# Reading a nanobody interface on a HicA family toxin, one substitution at a time

The target is an addiction module toxin of the HicA family, from the Microgenomates group.

Target sequence: MPKIPIVSAHKLIKVLKKKGFTLDHVSGSHHIFYHPEGKLRASVPVHKGRDLGKGITLSILKDAKITPEEFTKLLSN

Starting nanobody, numbered sequentially along the chain shown: QVQLVESGGGLVRPGGSLRLSCAASGSSISDYTMGWYRQAPGKQRELVARINEYNYAYYADSVKGRFTISRDNAKNAVYLQMNSLKPEDTAVYYCNANLDLYPEANYWGQGTQVTVSS

A model of the two together, with the target as the first chain:
Amino acid sequence: MPKIPIVSAHKLIKVLKKKGFTLDHVSGSHHIFYHPEGKLRASVPVHKGRDLGKGITLSILKDAKITPEEFTKLLSN
Amino acid sequence: QVQLVESGGGLVRPGGSLRLSCAASGSSISDYTMGWYRQAPGKQRELVARINEYNYAYYADSVKGRFTISRDNAKNAVYLQMNSLKPEDTAVYYCNANLDLYPEANYWGQGTQVTVSS
Repeated sequence: MPKIPIVSAHKLIKVLKKKGFTLDHVSGSHHIFYHPEGKLRASVPVHKGRDLGKGITLSILKDAKITPEEFTKLLSN
Repeated sequence: QVQLVESGGGLVRPGGSLRLSCAASGSSISDYTMGWYRQAPGKQRELVARINEYNYAYYADSVKGRFTISRDNAKNAVYLQMNSLKPEDTAVYYCNANLDLYPEANYWGQGTQVTVSS
């Protein structure tokens, strides 16, 4: 498993937005992000007071075509 | 908590230009995704352009290359520069502000009319 930090949905959403994703809509607890130019979608579960699991974080990054290394760099900026 | 007021609409001939302004008050727009939408008579409101807090801008295919969205967080304002206007651009244009984590934080202006006609 790639090494990534455990993060909140808020921090993951910030990384998505730094990569040009924008909120498309909300479905239940999931905030659906879309990148029009890449036709990419990322579904982020948002639960107050909870960090995301590493597995779901990696799955979201894969859907967004963001590498774990890129994710770590964008978190620190 | 954000109030949005659009201005700059009017009547213009095909091929002309207009610049729309959206003045925000009540809260800073610095954390908001800002957008312009339009609604023509008998049609649903449609996205024209959006710009997020990191200055990534997105455009509907019908306006790409002709319209430019920009934001000025220091003036708490968003703009839409509309060039090469066509009769099909005739609509009421609405400013929108949205927070991604708080879907209830979705605010609209009252709109400004743009009419492109000979």

All structures here are models, and whether a change helps or hurts binding is likewise a computed prediction that no experiment has confirmed.

## L101Q

This substitution is predicted to be neutral, so the starting nanobody remains the parent sequence. Position 101 lies in CDR3, where the binder's L101 rests against H10, I13 and V46 of the target. In the variant, the model does not settle on a reliable placement for Q101, so its contacts cannot be read. Glutamine is polar but uncharged, and one inference is that this edge of the site can accept a polar group in place of a greasy one.

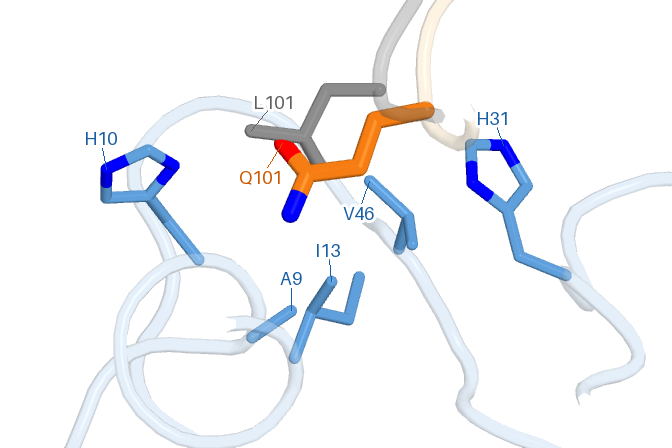
L101Q, with the old side chain in gray, the new one in orange and the target's residues, including H10, I13 and V46, in blue; the variant is laid onto the earlier design's pose. These views use one predicted model apiece and draw its polar contacts as dashes; the text follows the consensus of the predictions, so the two can differ.

## N52I

Predicted affinity falls, and the parent sequence does not change. N52 belongs to CDR2, and its side chain hydrogen-bonds to the backbone of the target's K17. Isoleucine cannot make that bond, because its side chain is purely hydrocarbon, and the model gives I52 no dependable position. The likely reason for the loss is that a polar partner is replaced by a greasy group that finds no clear contact of its own.

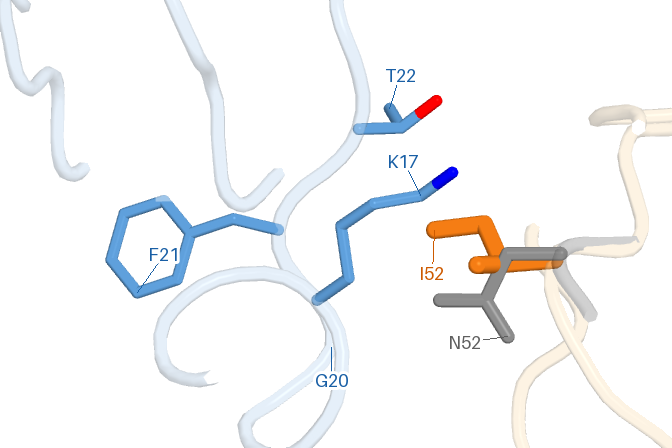
N52I beside the target's K17, G20, F21 and T22, with the variant laid onto the earlier design's pose.

## Y54L

The variant is predicted to bind more weakly than the parent sequence, which is kept. Y54, also in CDR2, lies across K17 and K18 on a helix of the target. An aromatic ring can cover the long hydrocarbon part of a lysine while tolerating its charged end. Leucine is greasy but smaller and not aromatic, and the model cannot place L54 with any certainty. The drop plausibly reflects the missing ring.

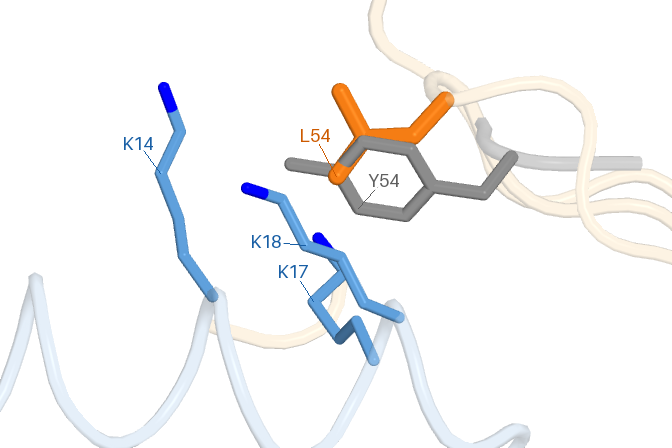
Y54L near the target's K14, K17 and K18.

## Y56Q

Here too predicted binding is reduced, and the parent sequence stays as it was. The CDR2 residue Y56 does two jobs: its side chain hydrogen-bonds to the backbone of the target's K18, and its ring covers K18, K19 and G20. Glutamine can still form hydrogen bonds, but it has no ring, and its position in the model is uncertain. The inference is that hydrogen-bonding ability alone does not replace the aromatic surface.

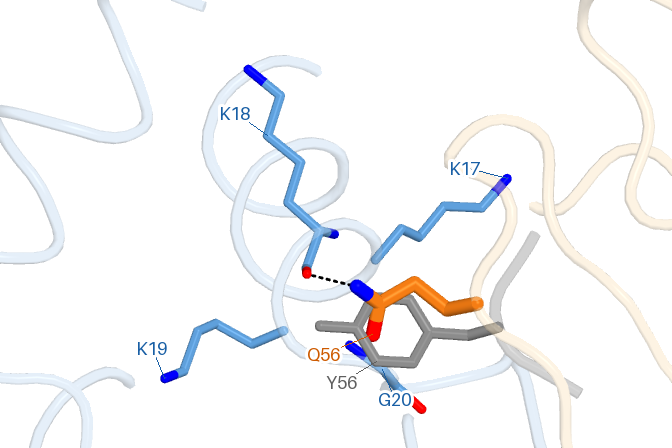
Y56Q near the target's K17, K18, K19 and G20.

## Y58L

This substitution is predicted to leave binding about where it was, so it is not carried forward. Y58 sits towards the end of CDR2 and touches the target's P36, in a loop. L58 keeps that contact and adds one with E37, while the binder's R50 gives up its hydrogen bond to T22. A greasy side chain can cover a proline much as a tyrosine does, which may be why the exchange comes out even in this background.

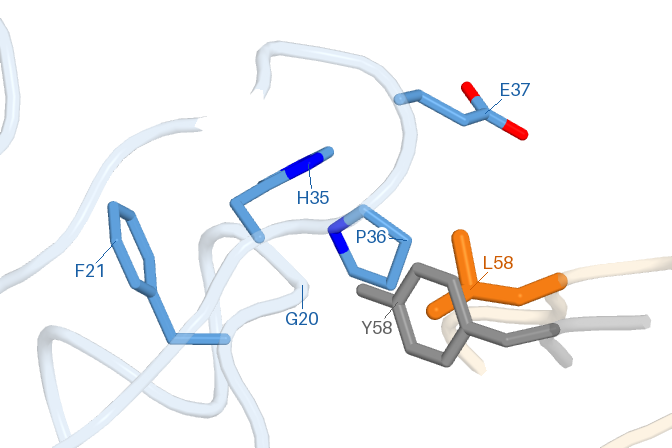
Y58L near the target's G20, F21, H35, P36 and E37.

## Y56E

The variant is predicted to destabilize the complex, and the parent sequence is retained. Position 56 is the one already tried with glutamine. On charge alone, glutamate might look attractive, since the tyrosine it replaces lies against two lysines of the target, K18 and K19. Yet the model finds no trustworthy position for E56. Taken with Y56Q, the result suggests that the ring matters here and that a negative charge does not make up for its absence.

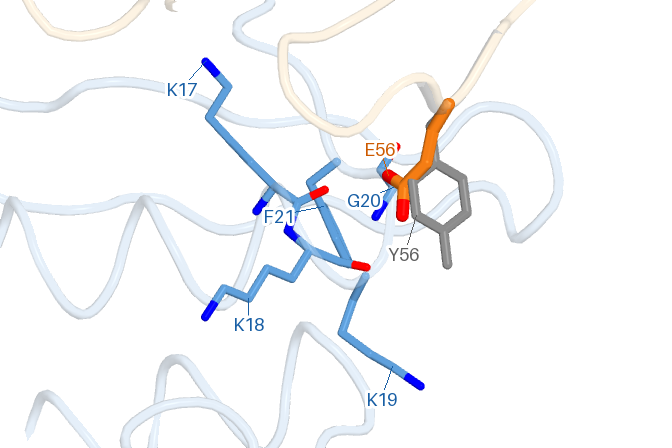
Y56E near the target's K17, K18, K19, G20 and F21, with the variant laid onto the earlier design's pose.

## L99N

Predicted affinity rises, and L99N is carried forward into a new parent sequence. Residue 99 is in CDR3, yet neither L99 nor N99 holds a lasting contact with the target. The changes in the model lie elsewhere in the binder: Y56 gains a hydrogen bond to the target's E37, while R50 loses its hydrogen bond to the backbone of L23. One gained and one lost do not account for the improvement. A tentative reading is that a polar side chain suits a position that is not buried against the target better than a greasy one does.

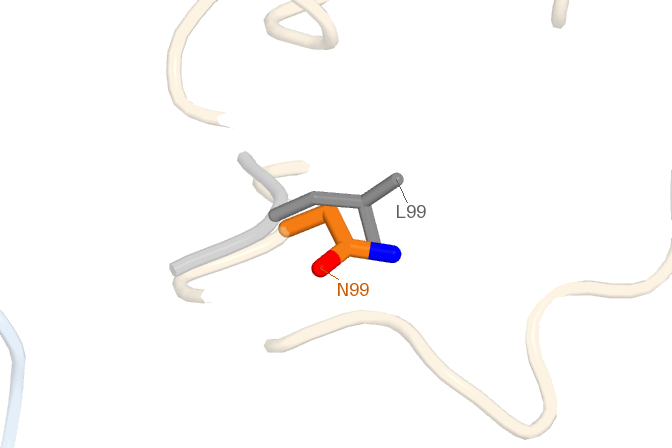
L99N, where no target residue is close enough to be drawn.

## Y102F

Predicted binding is essentially unchanged, and the parent sequence, now with N99, stands. Y102 of CDR3 makes only slight contact with the target's H10, and F102 makes no lasting contact at all. Nearby, the binder's P103 picks up a contact with L23. The two side chains differ only by a hydroxyl group, so the inference is that this hydroxyl contributes little to binding.

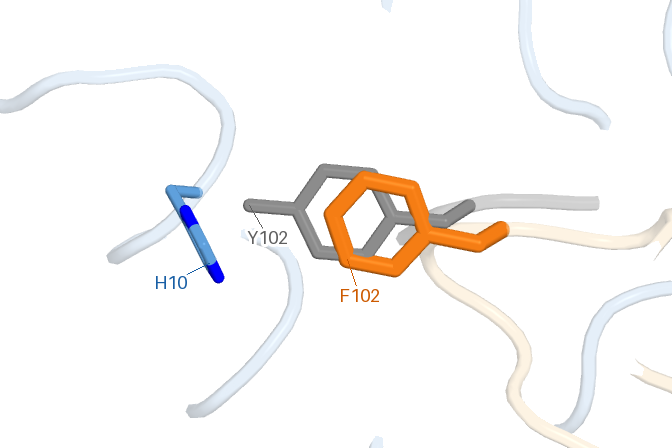
Y102F near the target's H10.

## L101K

This variant is predicted to bind more weakly, so L101 stays in the parent sequence. In the current model L101 lies against H10 and I13 on the target, and K101 cannot be placed there with confidence. Glutamine at the same position is predicted to be neutral, so polarity alone is an unlikely culprit. Lysine also brings a positive charge, and with the target's K14 and K17 on the same helix, repulsion is a reasonable suspect.

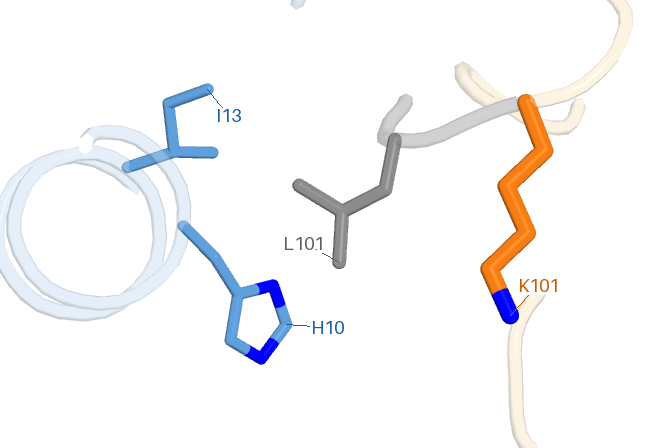
L101K near the target's H10 and I13.

## Y54W

The substitution is predicted to be strongly deleterious, and the parent sequence is unchanged. Y54 still covers K17 and K18 of the target, and tryptophan, like tyrosine, is aromatic. Even so, the model finds no reliable position for W54. Leucine, which is smaller, also lowers predicted affinity here, though less severely. Together the two variants suggest that a ring is not enough by itself: the site appears to suit one of tyrosine's size.

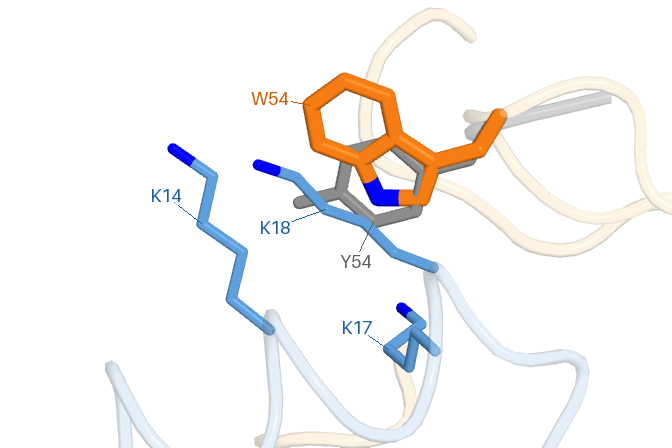
Y54W near the target's K14, K17 and K18.

## N52T

The variant is predicted to bind much more tightly, and T52 joins N99 in a new parent sequence. The gain does not come from a stronger direct contact: N52 hydrogen-bonds to the backbone of the target's K17, whereas T52 only grazes K17 and T22.

The surroundings rearrange instead. The binder's T33, in CDR1, gains a hydrogen bond to K17, and Y56 regains its hydrogen bond to the backbone of K18 and its packing against that residue. In exchange, Y56 gives up hydrogen bonds to H35 and E37, and E53 no longer lies against K17. Threonine is small and still polar, unlike the isoleucine tried earlier, and may therefore be easier to accommodate while its neighbors shift.

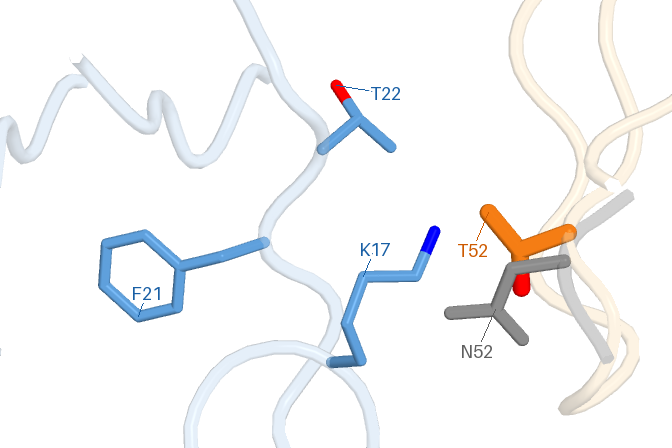
N52T near the target's K17, F21 and T22.

## Y58N

Predicted affinity falls, and Y58 is kept in the parent sequence. In this background Y58 does more than it did at the start: its side chain hydrogen-bonds to the backbone of the target's G20, and its ring lies against T22, P36 and E37. N58 retains only a glancing touch on P36. Asparagine is polar but small, so the probable cost is the lost contact surface.

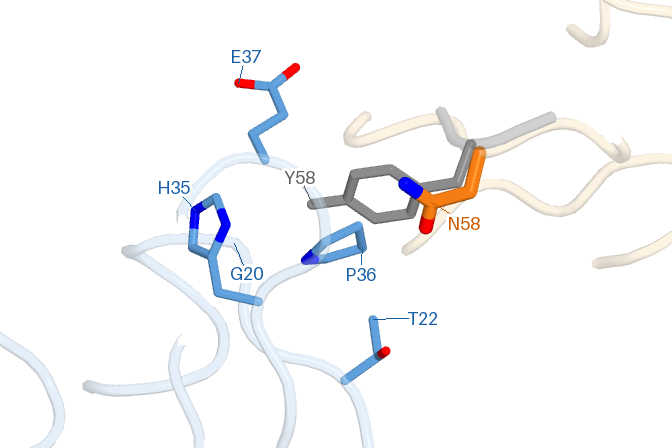
Y58N near the target's G20, T22, H35, P36 and E37.

## P103I

This substitution is predicted to destabilize the complex severely, and the parent sequence is left alone. P103, near the end of CDR3, lies against L23 and H31 on the target's strands, while I103 merely grazes V26.

The effects spread through the loop. The binder's D100 loses its hydrogen bond to the backbone of L23, though it gains a contact with F33; L101 loses K14, and Y102 loses H10. Isoleucine is at least as greasy as proline, so hydrophobicity alone cannot be what matters. Proline's rigidity may help hold the loop in place.

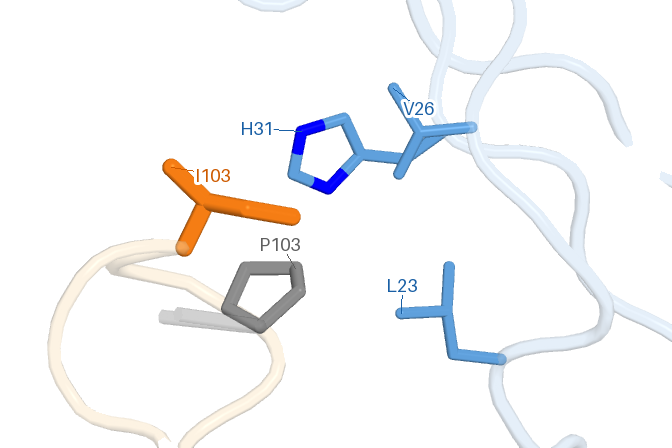
P103I near the target's L23, V26 and H31.

## N98R

Predicted affinity rises sharply, and R98 is carried forward alongside N99 and T52 in a new parent sequence. N98, at the start of CDR3, has no lasting contact with the target. R98 creates one, a side-chain hydrogen bond to the backbone of L23, and the binder's R50 now lies against T22. Arginine is long and rich in hydrogen-bonding groups, so the likely benefit is a new polar anchor where the parent sequence had none.

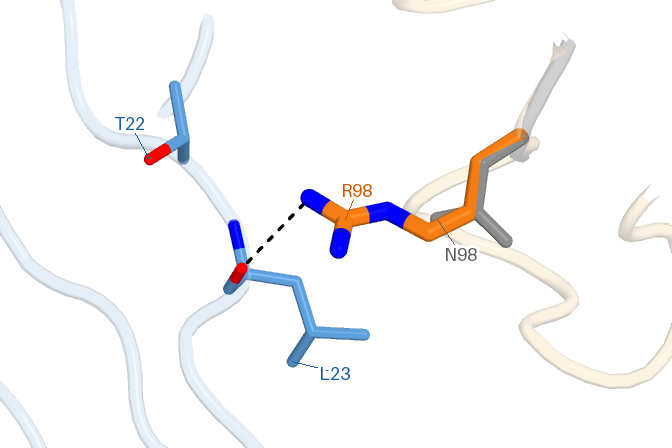
N98R near the target's T22 and L23.

## Y58I

The variant is predicted to bind far more weakly, so Y58 remains. I58 still lies against the target's T22 and P36, but it loses contact with E37 and the hydrogen bond to the backbone of G20. R50 also lets go of T22. Since much of the greasy contact survives, the missing hydrogen bond is a plausible part of the cost. The neutral result for Y58L does not contradict this, because Y58 had no such bond in the starting model.

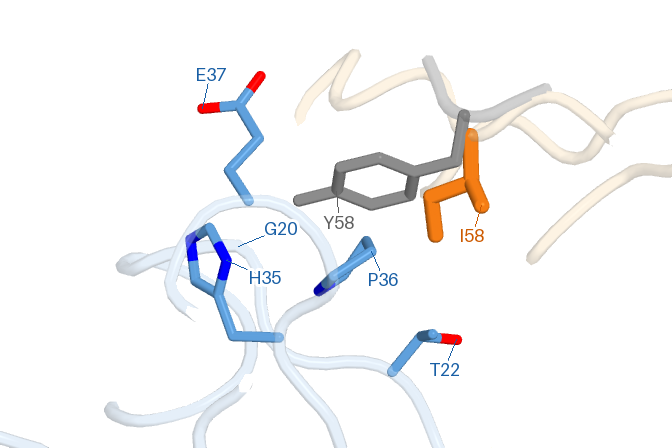
Y58I near the target's G20, T22, H35, P36 and E37.

## E53I

The substitution is predicted to be highly deleterious, and the parent sequence keeps E53. This CDR2 residue forms a salt bridge with K17 on the target's helix. Isoleucine carries no charge, and the model offers no dependable position for I53. Losing a charged partner for the lysine is the simplest explanation.

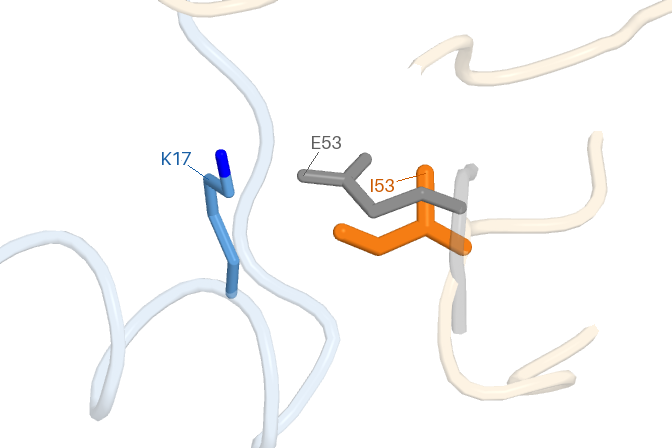
E53I beside the target's K17.

## The final design

The best design combines N52T, N98R and L99N, and it is predicted to bind far more tightly than the starting nanobody. In its model, E53 and D100 both form salt bridges with K17, and T33 hydrogen-bonds to the same lysine. Y54, Y56 and Y58 run along K17, K18, G20 and P36, while R98 and D100 hydrogen-bond to the backbone of L23. L101 covers H10, I13 and K14.

Final sequence: QVQLVESGGGLVRPGGSLRLSCAASGSSISDYTMGWYRQAPGKQRELVARITEYNYAYYADSVKGRFTISRDNAKNAVYLQMNSLKPEDTAVYYCNARNDLYPEANYWGQGTQVTVSS

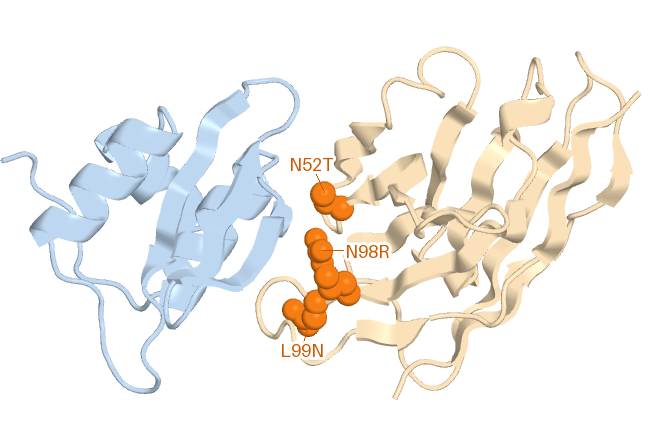
The whole final complex, with the target in pale blue, the binder in pale orange and the side chains that differ from the start as orange spheres.

## What this target asks of a binder

The target presents a lysine-rich helix beside a strand and loop surface, and the predictions favor a binder that answers each part differently.

Against K17, they favor a negative charge: replacing E53 with a greasy residue is predicted to be very costly. D100 also pairs with K17, but no variant tests it. Negative charge is not a universal answer to lysines, however, since glutamate fails at position 56.

Across K17, K18, K19 and G20, tyrosine is favored. At position 54, both a smaller greasy residue and a larger aromatic one are predicted to weaken binding. At position 56, neither polar replacement substitutes for the ring. Position 58 depends on its background: leucine is neutral in the starting design, but once Y58 hydrogen-bonds to the backbone of G20, asparagine and isoleucine both reduce predicted affinity.

At position 52, a small polar threonine is favored and isoleucine is not, although threonine's benefit appears alongside rearranged neighbors rather than through a strong contact of its own. At position 98, a long arginine that reaches the backbone of L23 is favored. Asparagine at 99 also helps, for reasons the contacts leave unclear.

Beside H10 and I13, position 101 accepts leucine or an uncharged glutamine, but a positive charge is best avoided. The hydroxyl of Y102 seems dispensable. P103 is best kept, since isoleucine there is predicted to disturb much of the surrounding loop.